# Fitting a helical minibinder to an ester cyclase

How do you cover an oily patch of protein when charged groups sit right beside it? This site on an ester cyclase from a Chloroflexota bacterium presents strands bearing valine, leucine, isoleucine and tyrosine, interspersed with acidic residues. A binder has to shield the nonpolar surface from water without leaving those charges buried and unpaired.

The target sequence: MADSKQMARQSIDSFNRGALDEWAKTVADDAELVTPMAGTIKGREAIKGYFQQMRQTFPDAHIDVHDVIAEGNTVVVEYTFTGTHKGPMRTATGDTIPPTNKTLSGPALDIGVMDDKGQLKSLHQYFDTARGLQQLGLMPAPAVTSRA

The starting binder, 94 residues long: SPSEALLKLLRAEAIEQVDRAFGFLDRNGGGNISENEFKEAIKDAIRSSNNAEEFARSIDRLREKFKGKVSKLLQKIIDSLARKFEFLFLLLES

All structures and binding effects described here were computed by a prediction model, and none was measured at the bench.

The starting design met the target through helices 1 and 4. Each trial made swaps in the current lead, meaning the best binder up to that point.

## Trial 1: L73K+L81M

The prediction for L73K+L81M was that binding went sharply down. Binder L73 had rested against target I69, E71, T74 and V76. Lysine formed a salt bridge with E71 but let go of I69 and V76, while methionine at binder position 81 kept target Y126 and lost L109. The new charge pair apparently could not repay the lost nonpolar packing, and the starting design remained the current lead.

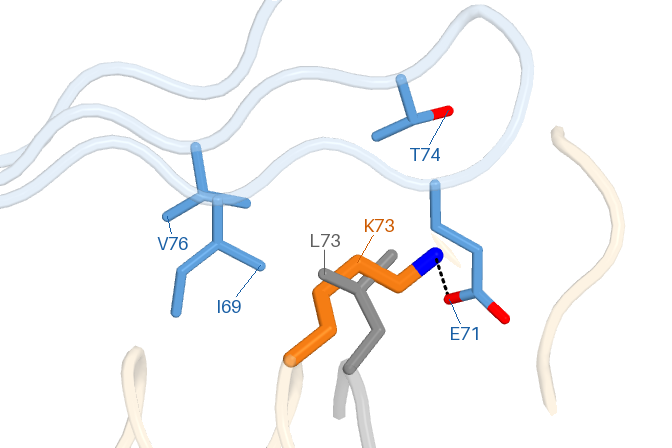
L73K beside target I69, E71, T74 and V76, with the old side chain gray, the new one orange and target residues blue. Dashes in these pictures mark polar contacts in a single prediction; some don't hold up in repeat predictions, and the text doesn't count them.

## Trial 2: R20E+K84Y

With R20E+K84Y, the modelled association deteriorated badly. Binder R20 had touched target V34, H124 and Y126 and hydrogen-bonded to the Q125 backbone. Glutamate hydrogen-bonded to H124 and Y126 but no longer reached V34 or Q125. Tyrosine at binder position 84 traded target P107, A108 and L109 for F127. Either change could have been costly, and neither was kept.

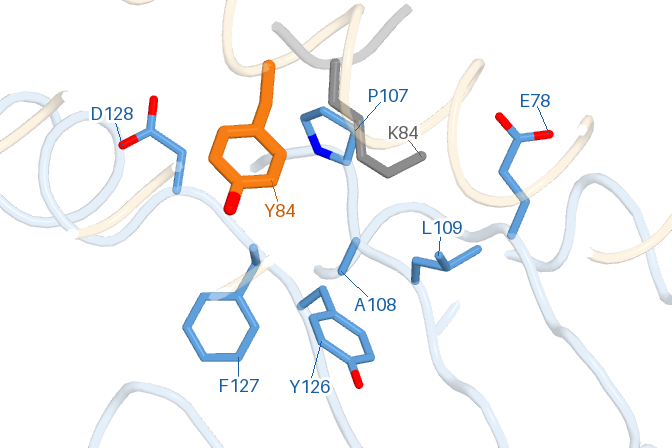
K84Y near target P107, A108, L109 and F127.

## Trial 3: E13P+L73E

The expected effect of E13P+L73E was much weaker binding, and the variant could not be placed reliably on the target. Binder E13 had hydrogen-bonded to target T129. Proline cannot make those side-chain bonds and tends to disrupt helices, while glutamate at binder position 73 may have been repelled by target E71. The current lead stood.

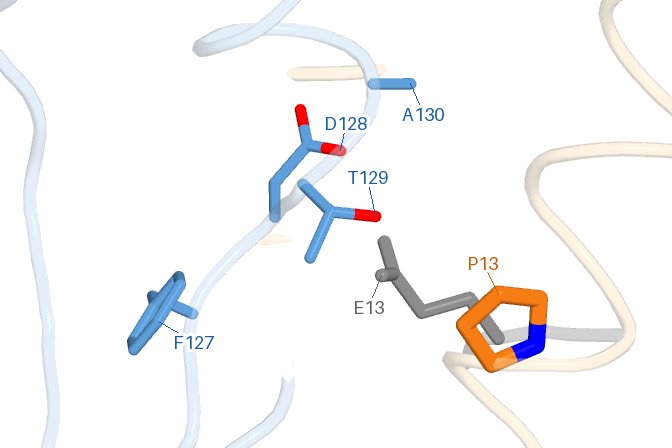
E13P, overlaid on the earlier design's pose, near target D128, T129 and A130.

## Trial 4: F24I+R27L

For F24I+R27L, the computed call was that binding went up. Isoleucine at binder position 24 held on to target I111, V113 and H124, giving up S122. Binder R27 had only grazed target H124, and leucine found no lasting partner. Binder K76 also lost its salt bridge to target D67.

These contacts do not explain the gain, though a compact, branched side chain may suit this patch better than a ring. Both swaps entered the current lead.

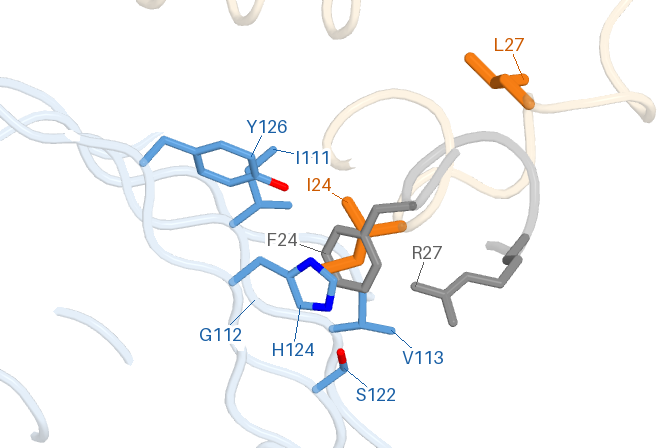
F24I+R27L with target I111, V113, S122 and H124.

## Trial 5: A21Y+I77F

With A21Y+I77F, predicted association fell steeply, leaving no trustworthy bound arrangement. Binder A21 had sat against target Y126, with a hydrogen bond from its backbone, and binder I77 had touched target V76 and I111. Aromatic rings may have been too bulky for such close quarters. The pair was discarded.

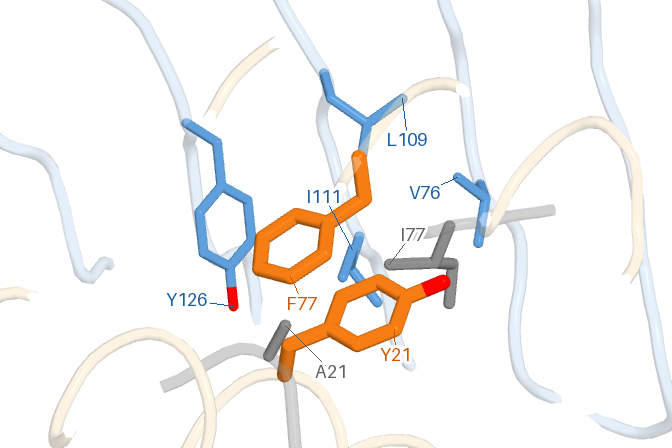
A21Y+I77F with target V76, L109, I111 and Y126.

## Trial 6: E13A+L81M

The modelled effect of E13A+L81M was that binding got far weaker, with no dependable pose to inspect. Alanine lacks the carboxylate that binder E13 had offered target T129, and flexible methionine may have fitted target L109 and Y126 less well than binder L81 did. Neither swap went forward.

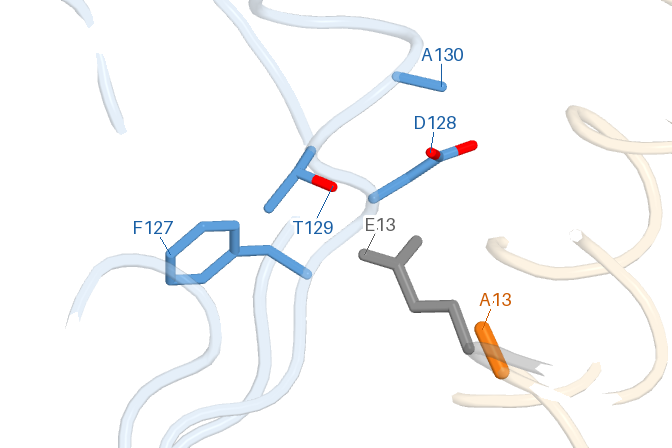
E13A near target F127, D128, T129 and A130.

## Trial 7: I24F+L91D

The call for I24F+L91D was a large drop in predicted binding. Restoring phenylalanine recovered the contact with target S122, and binder K76 gained salt bridges to target D67 and E78. However, binder L91 had leaned on target Q134, and aspartate made no persistent contact. Added contacts evidently did not ensure a better design, and the current lead was unchanged.

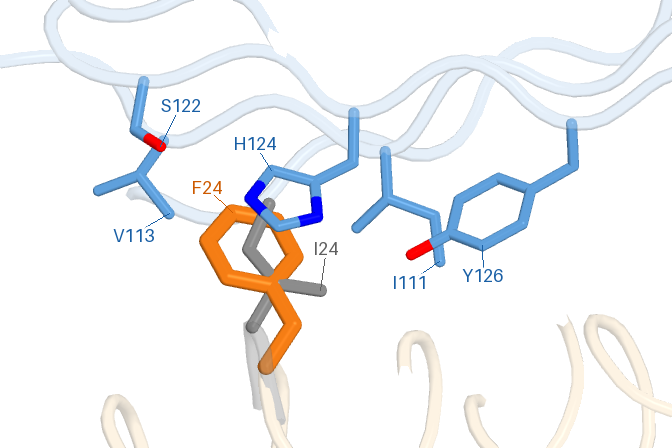
I24F beside target I111, V113, S122 and H124.

## Trial 8: A21S+L25A

With A21S+L25A, association seemed to deteriorate in the model. Serine preserved alanine's packing and backbone hydrogen bond with target Y126, while shortening binder L25 removed only a faint touch on target T74. Binder K76 even gained salt bridges to target D67 and E78. The contacts offer little explanation, although the swaps may have made helix 1 less stable. Both were dropped.

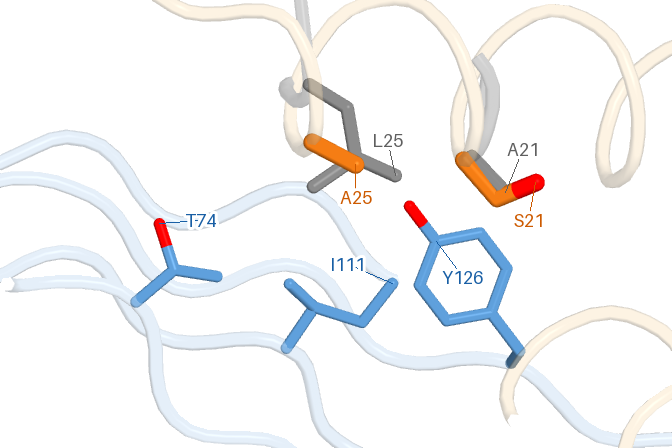
A21S+L25A with target T74, I111 and Y126.

## Trial 9: E13R+L91V

The predicted effect of E13R+L91V was much weaker binding. Binder E13 lay near the like charge of target D128, so arginine might have looked attractive. But it replaced a hydrogen-bond partner of target T129, while valine shortened the side chain that had reached target Q134. The binder's placement became too uncertain to reveal a cause, and the pair was set aside.

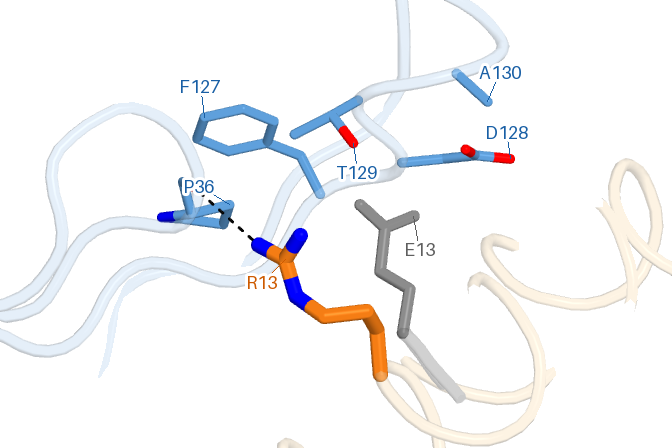
E13R near target P36, D128 and T129.

## Trial 10: I24D+L81V

For I24D+L81V, computed binding was far down, and no convincing complex emerged. Aspartate would bring a charge against the nonpolar target residues I111 and V113, which is probably costly. Valine may also have been too short to replace binder L81 against target L109 and Y126. The current lead stayed.

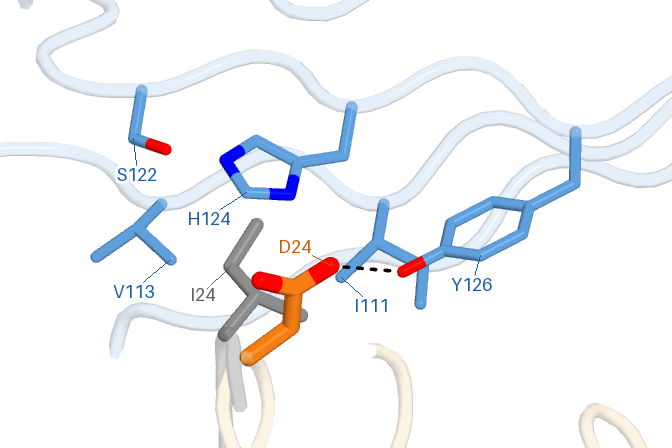
I24D with target I111, V113 and H124.

## Trial 11: L73A+L91M

With L73A+L91M, the expected association worsened greatly, and the binding geometry was unresolved. Alanine removed most of the side chain that covered target E71 and T74 in the current lead. That loss is a plausible cause, though methionine also altered the binder residue facing target Q134. Neither swap was retained.

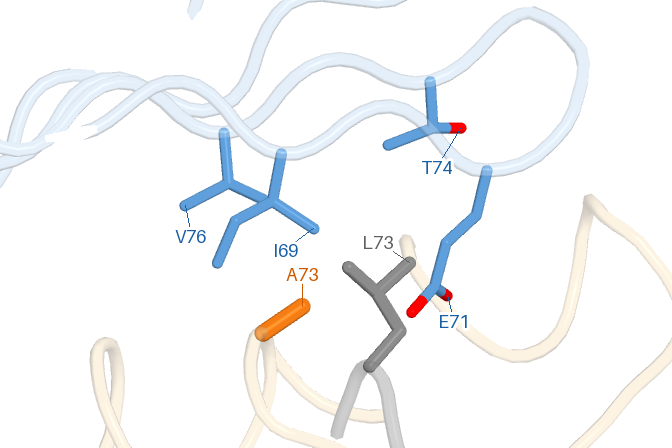
L73A with target I69, E71, T74 and V76.

## Trial 12: Q17N+K84I

The predicted effect of Q17N+K84I was that binding got stronger. The binder shifted on the target, and isoleucine at position 84 kept target P107 and A108, left L109, and picked up Y126, F127 and D128. The shorter binder N17 still touched target Y126 but lost glutamine's hydrogen bond to the F127 backbone.

Elsewhere, binder K76 formed salt bridges with target D67 and E78. Binder E13 lost its hydrogen bonds to target T129 but also escaped the like charge of D128. Broader packing by an uncharged side chain may have helped, though neither swap was tested alone. Both joined the current lead.

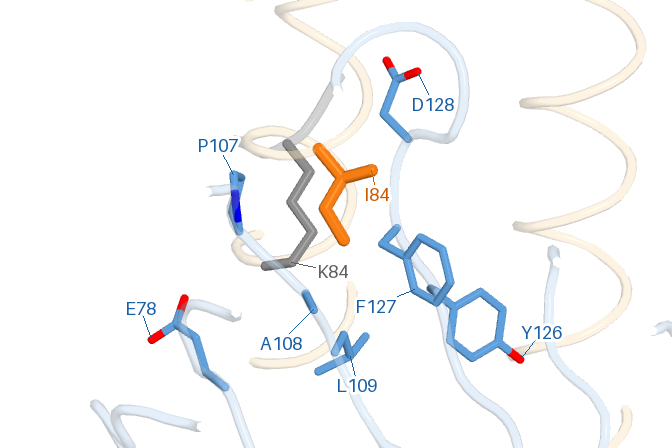
K84I among target P107, A108, L109, Y126, F127 and D128.

## Trial 13: A21H+K76H

The model's call for A21H+K76H was that binding fell heavily, with no reliable docking arrangement. Histidine is shorter than lysine and mostly neutral, so it probably could not sustain binder K76's salt bridges to target D67 and E78. At binder position 21, its ring may have crowded target Y126. Both swaps were rejected.

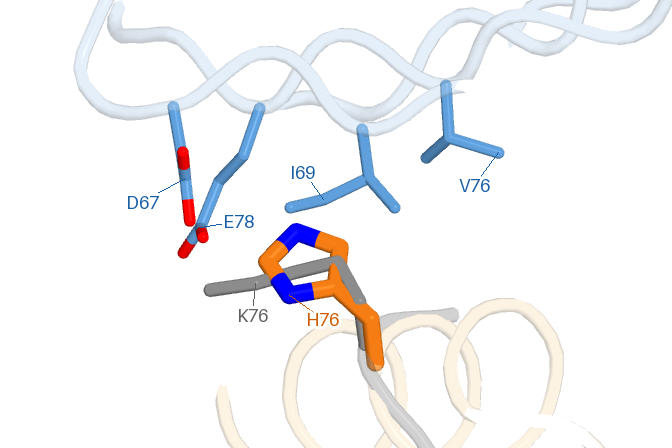
K76H near target D67, I69, V76 and E78.

## Trial 14: I24F+L91D

With I24F+L91D, now applied to the updated lead, modelled association deteriorated severely. Phenylalanine again added target S122. Binder L91 had by now settled against target M139 and P142, and aspartate exchanged that packing for a salt bridge with R131. An exposed charge pair may be worth less than this nonpolar contact, but the ring could share the blame. The current lead held.

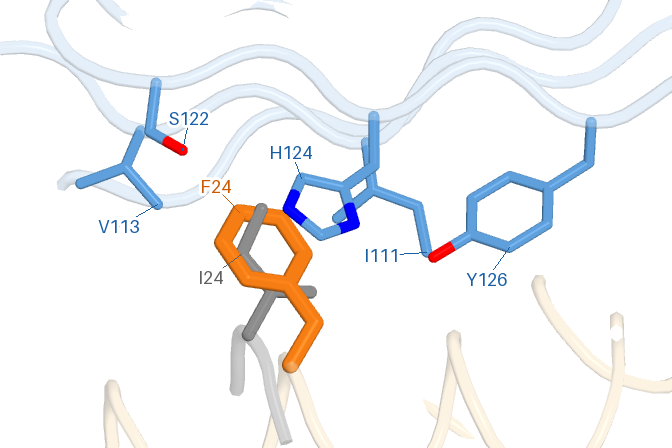
I24F near target I111, V113, S122, H124 and Y126.

## Trial 15: P2E+I24F

The expected effect of P2E+I24F was weaker binding, so it was not adopted. Binder position 2 had no stable target contact before or after. Phenylalanine once more reached target S122, and binder L73 gained target A70. Suspicion falls on the ring, although an indirect effect of P2E remains possible. The loss was smaller than in trial 14, suggesting that L91D had carried its own cost.

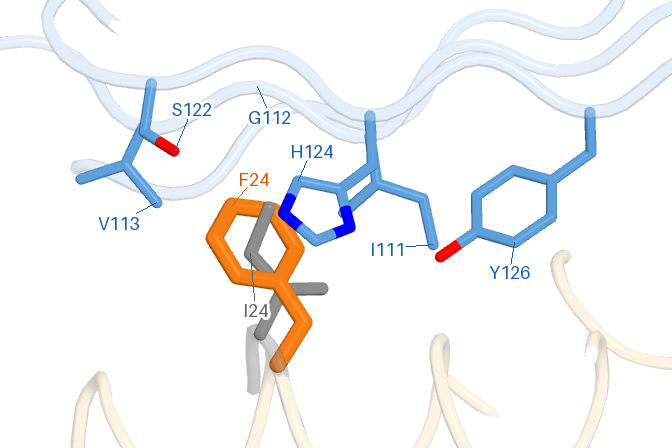
I24F beside target I111, G112, V113, S122 and H124.

## Trial 16: E13V+L91D

For E13V+L91D, the prediction put binding far lower. Neither glutamate nor valine at binder position 13 engaged the target consistently. Aspartate at binder position 91 kept target P142 but lost M139, and binder I84 slipped off target D128. This again suggested that leucine suited the nonpolar loop better, and the variant was dropped.

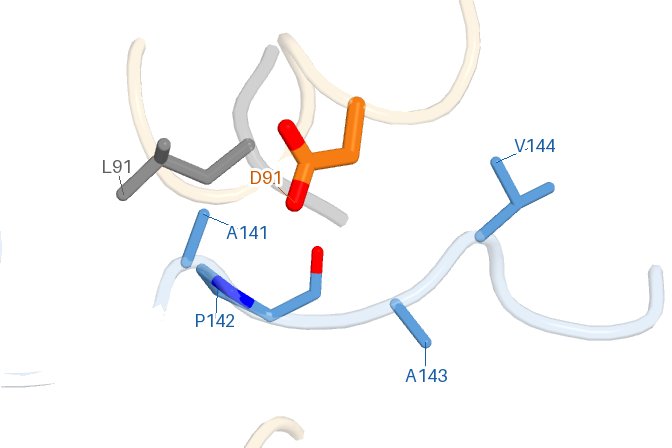
L91D near target A141, P142, A143 and V144, with the old binder overlaid on the new pose.

## Trial 17: F87V+L91D

With F87V+L91D, computed association declined steeply. Binder F87 had spread across target D128, A130, R131 and Q134, whereas valine merely brushed P107 and R131. Binder D91 paired with target R131 in place of leucine's contacts with M139 and P142. The end of helix 4 probably lost too much packing, and neither swap survived.

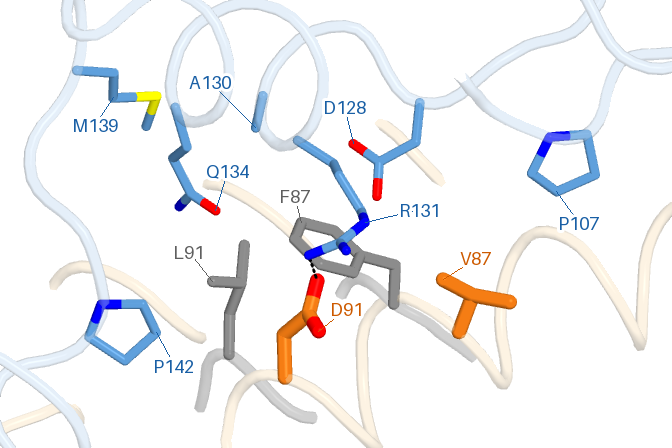
F87V+L91D with target D128, A130, R131, Q134, M139 and P142.

## Trial 18: R20M+R83H

The modelled effect of R20M+R83H was that binding got much weaker. Methionine touched only target V34, losing arginine's packing on H124 and Y126 and its hydrogen bonds to H124 and the Q125 backbone. Histidine gave up binder R83's salt bridge to target E78 and only skimmed P107. Either loss could have mattered, and both arginines stayed.

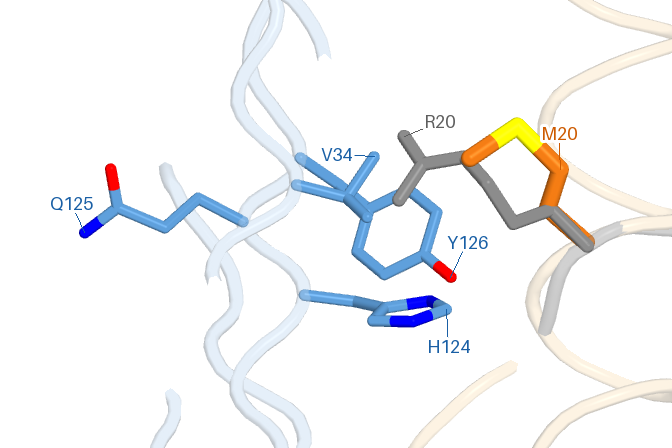
R20M beside target V34, H124, Q125 and Y126.

## The final design: Q17N+F24I+R27L+K84I

The best design came from trial 12 and included the swaps from trial 4. Its predicted binding was far better than the starting design's, and its interface was modelled with confidence.

The final sequence: SPSEALLKLLRAEAIENVDRAFGILDLNGGGNISENEFKEAIKDAIRSSNNAEEFARSIDRLREKFKGKVSKLLQKIIDSLARIFEFLFLLLES

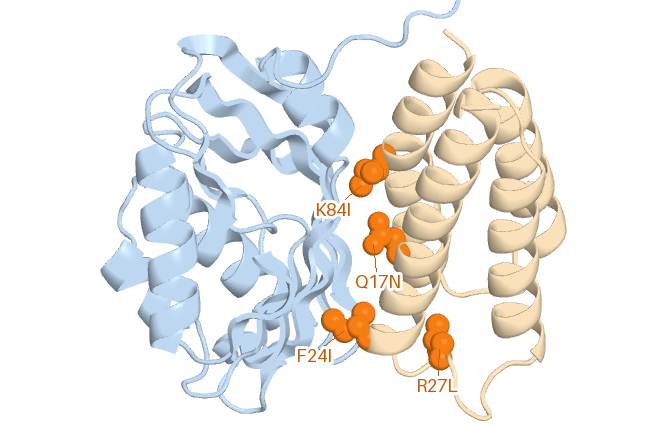
The final complex, with the target pale blue, the binder pale orange and side chains that differ from the start as orange spheres.

## What this target wants from a binder

Because swaps came in pairs, preferences at single positions are inferences. On binder helix 1, the predictions favor arginine at 20, which both packs and hydrogen-bonds along target H124 to Y126. They favor a small alanine at 21 against target Y126, with asparagine at 17 alongside, and isoleucine over phenylalanine or aspartate at 24, facing target I111 and V113.

On binder helix 4, they favor nonpolar L73, I77, L81 and I84 across the target's strands, F87 against its helix, and L91 beside target M139 and P142. Binder K76 and R83 supply positive charges for the acidic patch at target D67 and E78, and binder S80 adds a hydrogen bond to E78.

The predictions disfavor rings at binder position 21, charges at 24, 73 or 91, and trimming the large nonpolar side chains of helix 4. Designs that gained a salt bridge by replacing a well-packed leucine consistently fared worse in the model.